Variants of a minibinder against a carboxymuconolactone decarboxylase-like protein

The binder covers a mostly helical surface, with some adjoining loops, on a carboxymuconolactone decarboxylase-like domain-containing protein from Pseudomonadota. Nonpolar side chains lie among polar and charged ones here, and the 78-residue minibinder lays two helices across them.

Target sequence: MKMQDNKPFIDLVPPESAKGPRKVLYDDLERIRGAGRISNLFRAYGAFPELGQANFDRLNILLEKGTLSSRLKEAVMTALAVINHCDYCVSFHGTQMLQTGASQEEIQGARDFDPDRIGLCDKEQALFEYAMKANGDAHSIQFSDVANCKQLGATDSELVEILETVNTGNAFNTFAGALNVGADDFLTYAMDEYYAKHGRDER

Starting binder sequence: SDEMERAFEEALEILDAQLRAVLDRQQEVAYALFGPSSRELKAASRKEAPQLSDQHYEIIFQMWLVLQAREEYREAQA

Modelled complex:
């Protein structure tokens, strides 16, 4: 079973044992995400911590320097995780959507690939659709797709931003999936959502 | 003891296979919604998506129940 004690295909060095560049990466994760919040994906990157650091820095630029809402970017990455069968990523990005103030119904909208139900403005609904189309077949994108997003106010920078969101989501899905990262985190998140959906607050 | 652990593993394997089938269908629905599909296929896919999400959550809940039962069994063995 993929969610078992020995599920990751490589060793995940615990934070208390981290040294050198791995410790720098883990400290940076805690500094930015909060104490104890060293995700299993980046613990796996701990096997090549300089590369993990580069990917974490790139992700932080994407999330902090862009102008598109975190709601949109996390919703796109939630949808991609469903498409790519990345159980870890579905749980992670769904949790990140909660941190944007999303309701469980809005997270469900992302999982249902329905931008009308995610709490996005018209520009960002169009960018969600653009992202999903580009993910399915980048060569199917026509100038009219881009023009539609721009007519709703998307800038060239925001088109780059949403496409990079797609690239980042897919890259992490492949990495986490191929190393069997984080099955336990997925189950924890799924149970929280189940209780919210069914109105149960008991264990 | 070994029999109980094997029973838990078998149940989780069955649920994992069921989950994989639902995830495959969710992927097909996403590609239909945003690809060069007919309006009819897109409408049907939009209707199917929440049904698949419900199936996904039900399977996850069943997996959680099995994992809880296994944890309780293991605690009772300690």
């Amino acid at each position: 079973m993929k969610m078992q004690d020995n599920k990751p295909f490589i060793d995940l060095v615990p934070p208390e044992s981290a040294k050198g560049p791995r410790k720098v990466l883990y400290d940076d994760l805690e500094r930015i995400r909060g104490a104890g919040r060293i995700s299993n994906l980046f613990r796996a990157y701990g096997a090549f911590p300089e590369l993990g650091q580069a990917n974490f820095d790139r992700l932080n630029i994407l999330l902090e320097k862009g102008t598109l809402s975190s709601r949109l970017k996390e919703a796109v990455m939630t949808a991609l995780a469903v498409i790519n069968h990345c159980d870890y990523c579905v749980s992670f990005h769904g949790t990140q959507m909660l941190q944007t103030g999303a309701s469980q119904e809005e997270i469900q909208g992302a999982r249902d690939f329905d931008p009308d139900r995610i709490g996005l403005c018209d520009k960002e609904q169009a960018l969600f659709e653009y992202a999903m189309k580009a993910n399915g077949d980048a060569h199917s994108i026509q100038f009219s797709d881009v023009a539609n997003c721009k007519q709703l106010g998307a800038t060239d920078s925001e088109l780059v931003e949403i496409l990079e969101t797609v690239n980042t989501g897919n890259a992490f899905n492949t990495f986490a999936g191929a190393l069997n990262v984080g099955a336990d985190d997925f189950l924890t998140y799924a149970m929280d959502e189940y209780y919210a959906k069914h109105g149960r607050d008991e264990r | 003891s070994d029999e109980m652990e094997r029973a838990f593993e078998e149940a989780l394997e069955i649920l994992d296979a069921q989950l994989r089938a639902v995830l495959d269908r969710q992927q097909e629905v996403a590609y239909a919604l945003f690809g060069p599909s007919s309006r009819e296929l897109k409408a049907a896919s939009r209707k199917e998506a929440p049904q698949l999400s419900d199936q996904h959550y039900e399977i996850i809940f069943q997996m959680w129940l099995v994992l809880q039962a296994r944890e309780e069994y293991r605690e009772a063995q300690a």

All structures, and all verdicts on whether an edit strengthens, weakens or maintains binding, are computed rather than measured. Each mutant is built on and compared with the current lead, initially the starting binder.

The first mutant carries D16E, A49Y and R74P, and its predicted binding is far weaker. In the current lead, binder A49 on helix 2 rests against target D112, while the other two positions only graze the target's N-terminal stretch. The mutant cannot be placed reliably. Tyrosine may crowd the target and proline may disturb helix 2, but their effects cannot be separated.

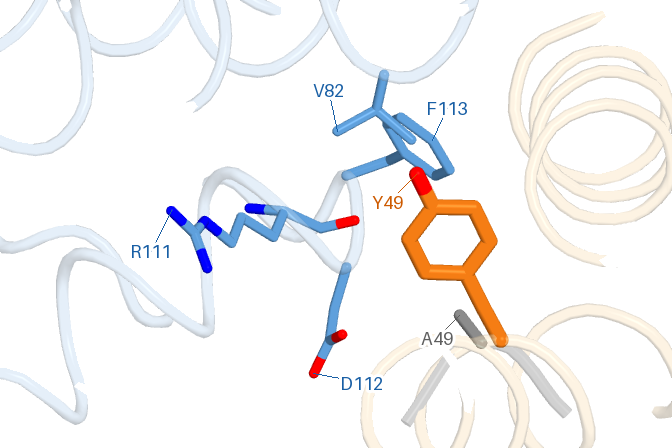
A49Y overlaid on the current lead's pose, with the old side chain gray, the new one orange and target V82, R111, D112 and F113 blue. The close-ups each come from a single predicted structure, whose polar contacts are dashed; the discussion ignores those that don't recur across predictions.

Combining L33V, Y57H and R70K is expected to hurt. On helix 1, the shorter V33 no longer reaches target F113. On helix 2, binder Y57 hydrogen-bonds to target R111 and E193, whereas histidine keeps only the bond to E193. Binder position 70 loses a faint contact with target Q4. A new salt bridge from binder R46 to target D114 apparently does not make up for these losses.

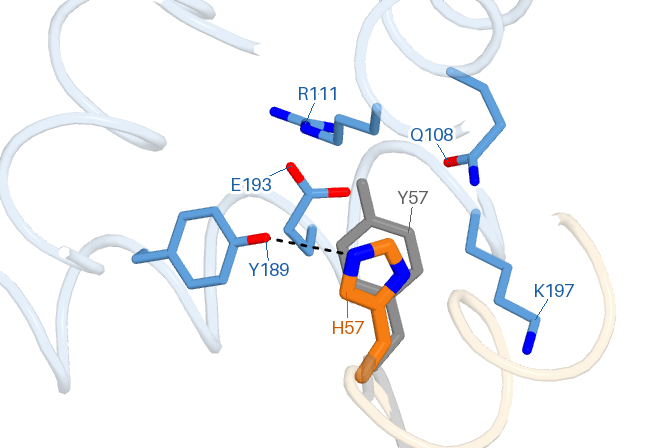
Y57H among target Q108, R111 and E193.

With D16H and F61N, predicted binding is about the same, and the edits are not kept. Binder F61 lies against target M191 and Y194, while asparagine merely brushes target R200. Position 16 of the binder gives up its marginal contact with target K2. The aromatic packing at 61 therefore seems to contribute little.

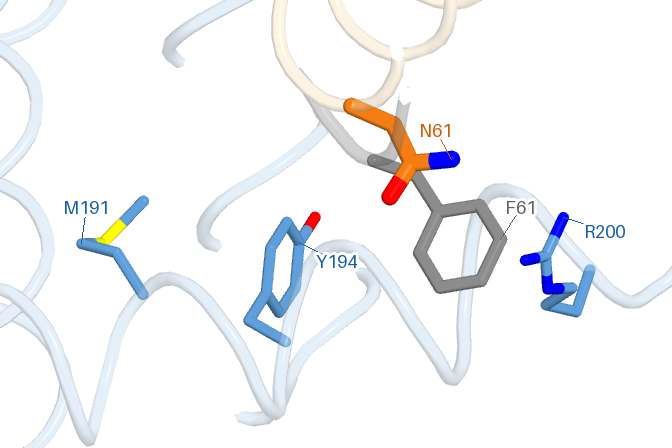
F61N near target M191, Y194 and R200.

F34I, A49S and P50Y together make predicted binding far weaker. Binder F34 on helix 1 nestles among target F113, E129 and M132, and binder A49 and P50 both sit against target D112. No dependable bound structure emerges for the mutant. Losing the ring at 34 and adding bulk at 50 are both plausible causes.

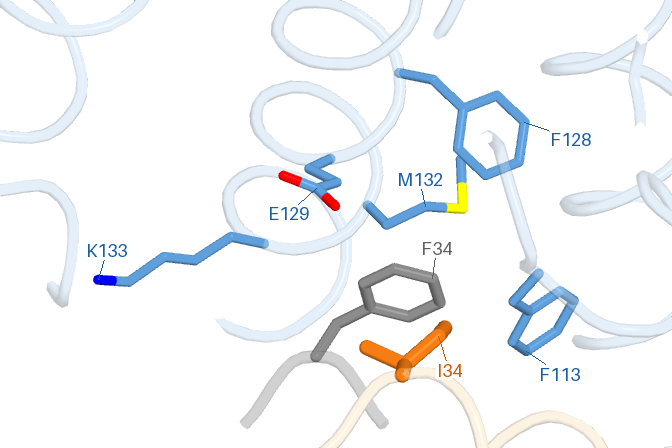
F34I with target F113, F128, E129 and M132.

The pair L12K and Q26L is expected to hurt greatly. Both positions are on helix 1, where L12 meets target M1 and Q26 meets target V82. One edit puts a charge at a nonpolar contact and the other removes a polar amide, but the mutant's placement is too uncertain to show which matters.

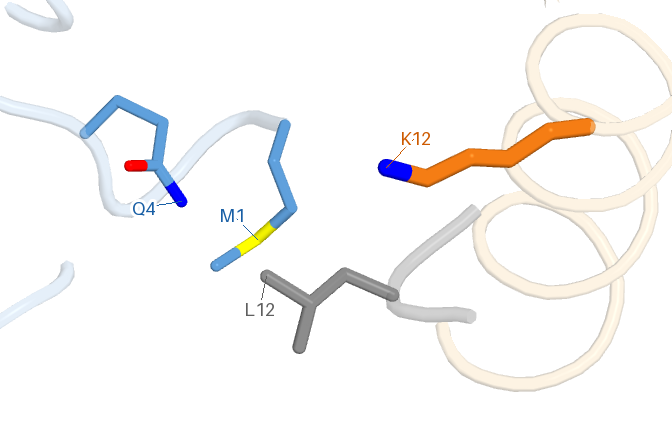
L12K superimposed on the current lead's pose, beside target M1 and Q4.

For L23N with A49K, predicted binding is far weaker. Binder L23 leans on target H85 and shares a backbone hydrogen bond with it, and binder A49 touches target D112. Asparagine offers less packing surface, and lysine may be awkwardly large despite its complementary charge. Neither idea can be checked, since the mutant has no trustworthy modelled pose.

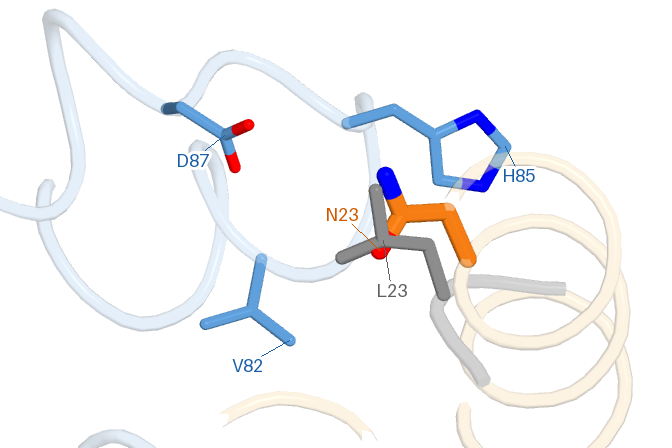
L23N next to target V82, H85 and D87.

A mutant with L12S and L23D also has much weaker predicted binding, and finds no clear position on the target. The leucines that cover target M1 and H85 both become short polar residues. Aspartate at binder position 23 might also be repelled by nearby target D87.

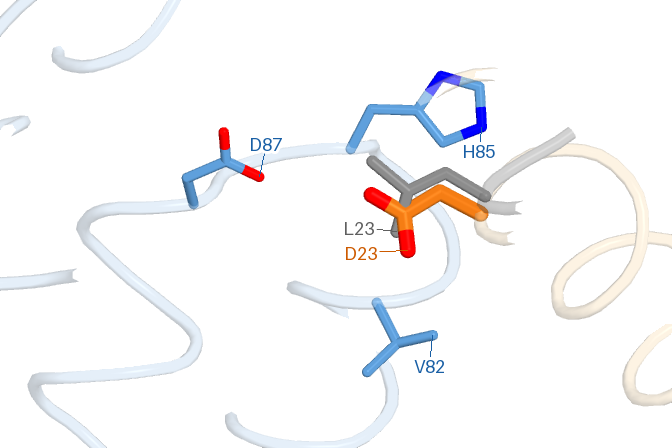
L23D laid onto the current lead's pose, with target V82, H85 and D87.

D16P, D24N and F61S leave predicted binding essentially unchanged and are not carried forward. Binder N24 keeps the hydrogen bond that aspartate makes to target H85, and binder S61 still touches target Y194, though not M191. Binder P16 has no steady contact and appears tolerated despite lying in a helix. Contacts gained elsewhere, including binder L23 against target V82, may offset any losses.

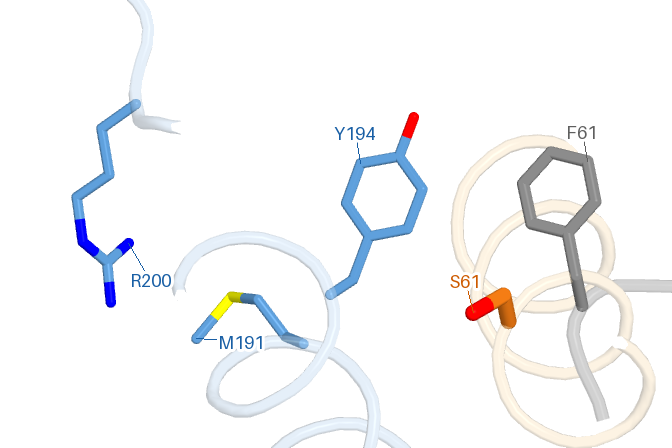
F61S beside target M191, Y194 and R200.

A49G, F61Y and R74L, all on helix 2, are expected to hurt as a set. Tyrosine preserves the packing on target M191 and Y194, but glycine scarcely reaches target D112, and leucine drops a slight contact with target D5. Binder R46 gains a salt bridge to target D114. Glycine is a reasonable suspect, as it both removes a contacting methyl group and tends to loosen helices.

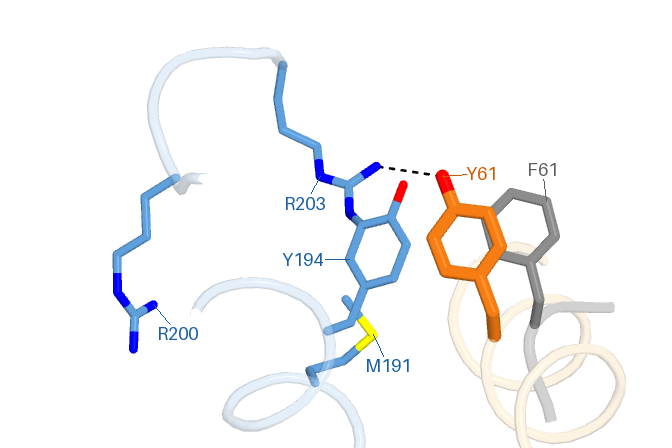
F61Y with target M191, Y194, R200 and R203.

L23Y, A49K and Y57Q leave predicted binding far weaker. The new contacts look attractive: binder Y23 hydrogen-bonds to target D87, K49 forms a salt bridge with target D114, and Q57 hydrogen-bonds to target Q108 and Y194. However, the bonds from position 57 to target R111 and E193 disappear, binder L33 leaves target F113, and binder D16 approaches the like-charged target D87. Accommodating the larger side chains at 23 and 49 may cost more elsewhere than it gains locally.

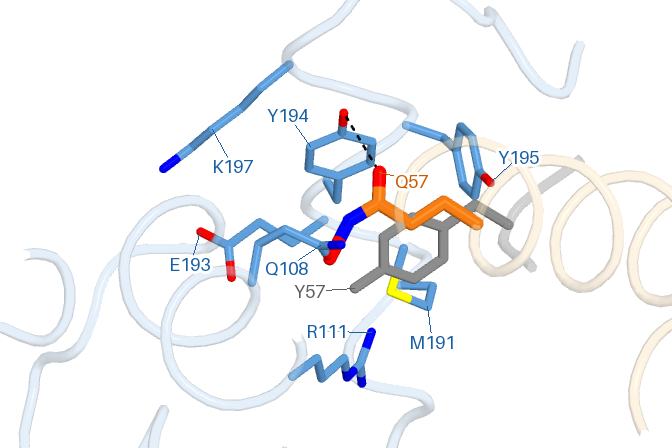
Y57Q amid target Q108, R111, E193 and Y194.

Pairing L12I with F34L is expected to hurt severely. In the current lead, binder L12 covers target M1, and binder F34 sits among target F113, E129 and M132. Both replacements stay nonpolar, yet the mutant settles into no convincing bound arrangement. Shape may matter as much as hydrophobicity here, with leucine a poor substitute for a flat ring, although L12I could share the blame.

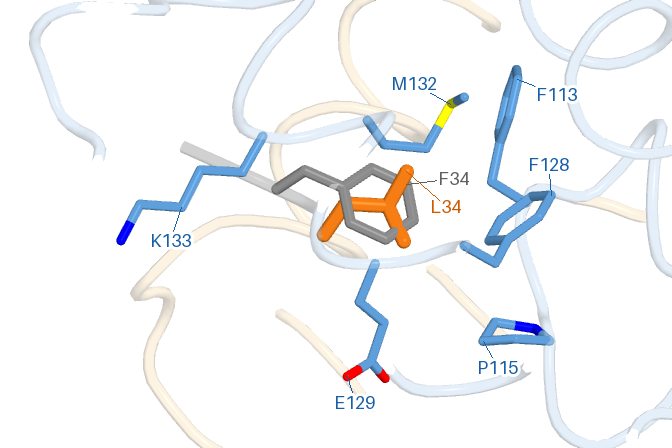
F34L surrounded by target F113, F128, E129 and M132.

When F34V, P50H and E58L are combined, predicted binding is much weaker. Valine is considerably smaller than the ring it replaces beside target F113 and M132, and histidine adds bulk where proline meets target D112. Binder E58 hardly reaches target Y194, so it seems the least likely cause. The new contacts cannot be modelled reliably, but the result agrees with the other mutants that lack binder F34.

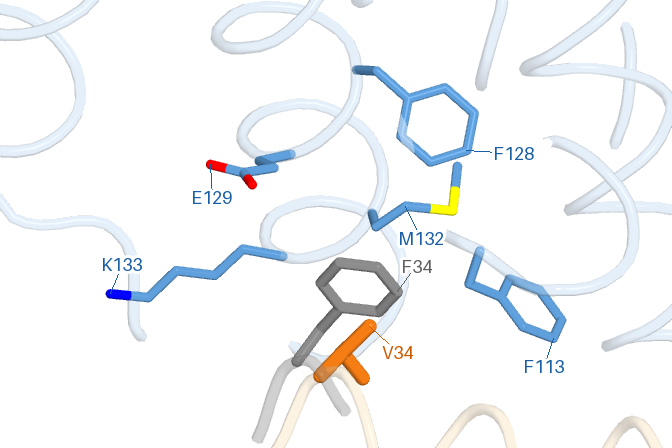
F34V facing target F113, F128, E129 and M132.

With L23Q, L33I and Y57L, predicted binding is stronger, and this mutant becomes the current lead. Binder Q23 retains both the packing and the backbone hydrogen bond with target H85 and adds a hydrogen bond to target D87, as does binder H56. Glutamine's length may let it pack and bond at once. Binder I33 stays on target F113, while L57 trades tyrosine's hydrogen bonds for packing against target E193, Y194 and K197. The gain cannot be assigned to any one edit.

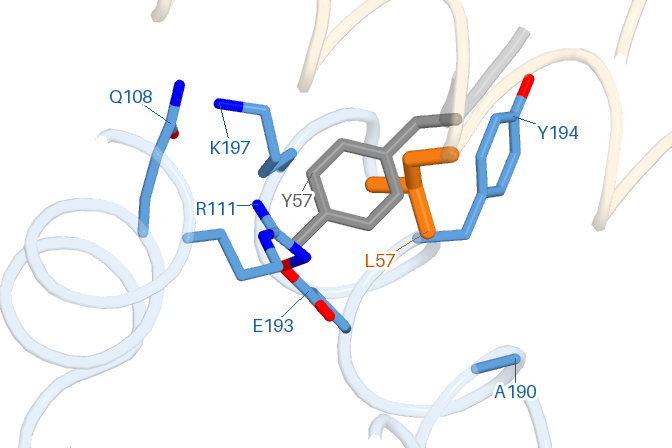
Y57L alongside target R111, E193, Y194 and K197.

Adding Q27V, S53Q and F61L is expected to hurt. Binder Q27 hydrogen-bonds to the backbone of target I83, a residue that valine can only pack against. Binder S53 bonds to target D112, whereas the longer glutamine turns to the backbone of target R111. Binder L61 keeps only target Y194. The Q23 bond to target D87 and the P50 contact with target D112 also vanish. Disturbed hydrogen bonding may outweigh the packing gained elsewhere.

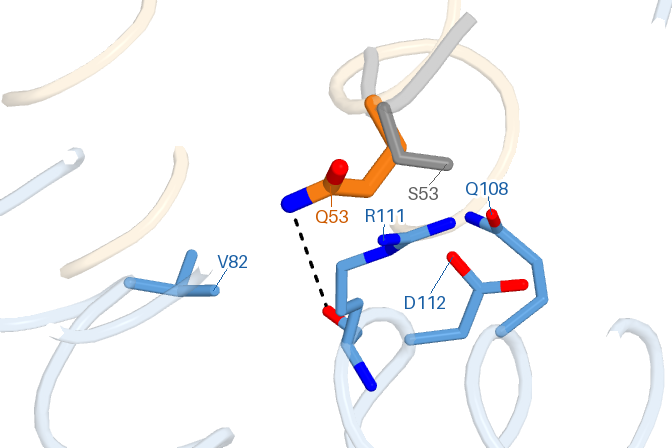
S53Q near target Q108, R111 and D112.

L19V, A30D and F61W give far weaker predicted binding, with no credible model of the complex. In the current lead, binder L19 only skims the target, A30 tucks against target I83 and F113, and F61 lies on target M191, Y194 and Y195. A30D seems the likeliest cause, because burying a carboxylate between nonpolar side chains is costly, though the bulky tryptophan could contribute.

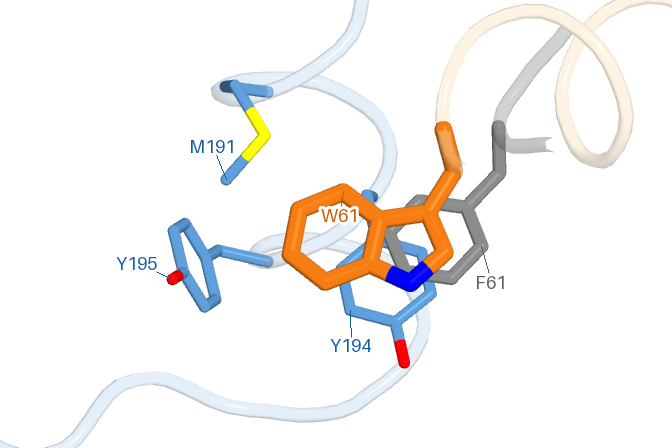
F61W with target M191, Y194 and Y195.

The combination of D54E, L57P and I60V is expected to hurt a great deal. Before the edits, binder D54 forms a salt bridge with target K197, L57 rests on target E193, Y194 and K197, and I60 makes only glancing contact with target D87 and A190. Where the mutant would sit is unclear. Proline lacks a backbone amide hydrogen and may kink helix 2 in the middle of its binding face, though the other edits are not ruled out.

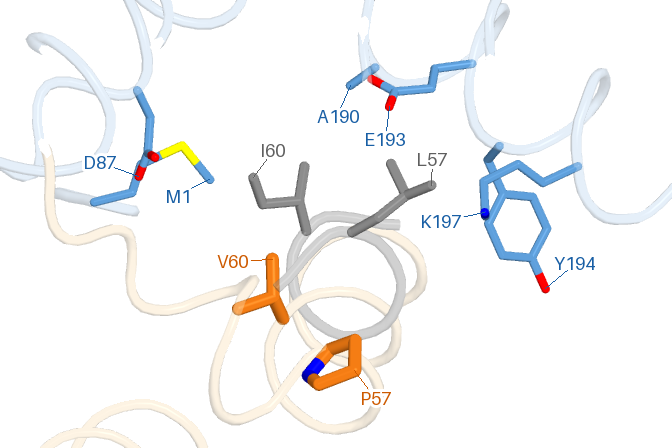
L57P and I60V overlaid on the current lead's pose, with target D87, A190, E193, Y194 and K197.

L57D with M63I is expected to help, and both edits pass into the current lead. Binder D57 exchanges leucine's packing for a salt bridge to target R111, while binder I63 lies against target M3 just as methionine does. Elsewhere, binder F34 gains contact with target F128, and binder Q23 loses its bond to target D87, which suggests that this bond is dispensable. The new charge pair is a plausible source of the gain, but neither edit is tested alone.

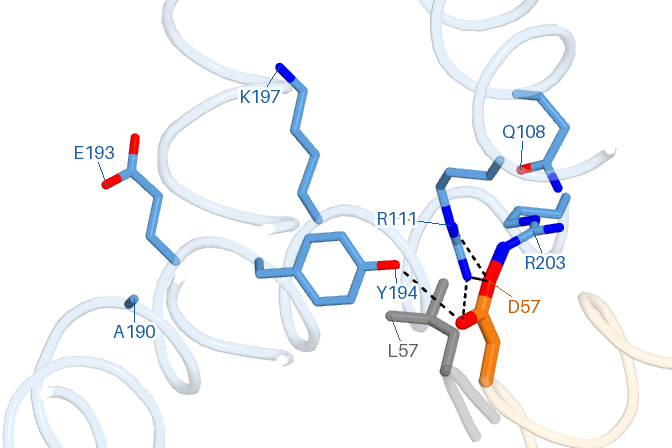
L57D among target Q108, R111, E193 and K197.

Q51E and W64F make no appreciable difference to predicted binding, so the current lead stands. Binder position 51 has no lasting contact with the target as either residue. Binder W64 has none in the current lead either, whereas phenylalanine reaches target M191. Binder D57 gains a salt bridge to target K197 but also nears the negative charge of target E193, and these effects may roughly cancel.

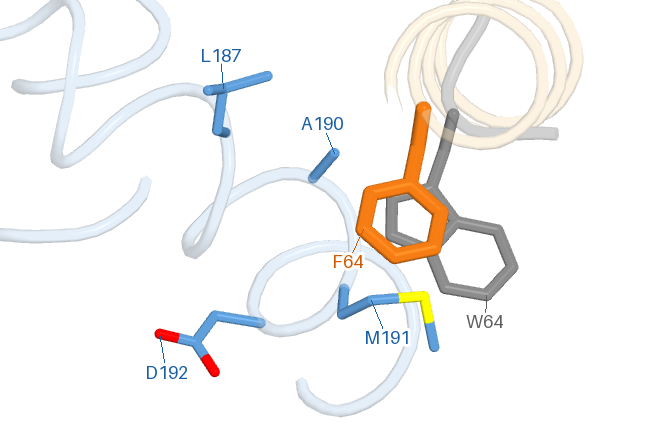
W64F beside target L187, A190, M191 and D192.

The best design overall is the starting binder with L23Q, L33I, Y57D and M63I. Its predicted binding is far stronger than that of the start, and its interface is modelled with confidence.

Final binder sequence: SDEMERAFEEALEILDAQLRAVQDRQQEVAYAIFGPSSRELKAASRKEAPQLSDQHDEIIFQIWLVLQAREEYREAQA

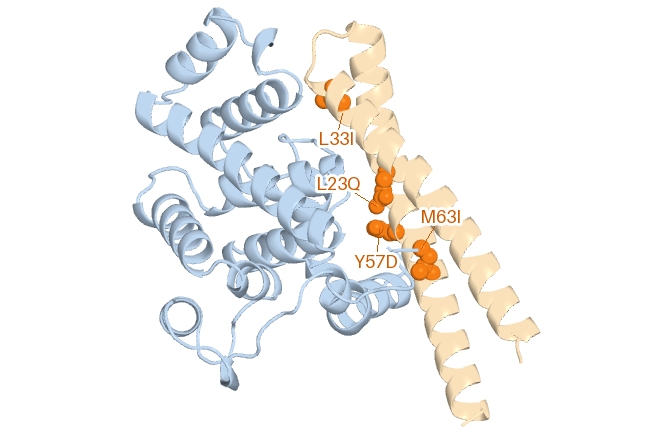
The whole final complex, with the target pale blue, the binder pale orange and the side chains that differ from the start as orange spheres.

On binder helix 1, the predictions favor a closely fitted nonpolar group around target I83, F113 and M132: a small alanine at 30, tyrosine at 31, isoleucine or leucine at 33, and phenylalanine at 34. Every mutant with an aliphatic residue at 34 has far weaker predicted binding, although each carries other edits too. Next to this group, glutamines at binder positions 23, 26 and 27 suit target H85, V82 and the backbone of I83. Leucine is the safest choice at binder position 12, against the target's N-terminal stretch.

On helix 2, the predictions favor compact and polar side chains. Binder A49 and P50 fit against target D112, S53 hydrogen-bonds to target Q108 and D112, H56 bonds to target D87, and an aspartate at 57 pairs with target R111. A nonpolar residue at 63 covers target M3, while binder positions 61 and 64 appear more forgiving. The changes to avoid, all inferred from combined edits, are loss of the ring at 34, a charge at 30, short polar residues at 23, bulk at 49 or 50, glycine at 49 and proline at 57.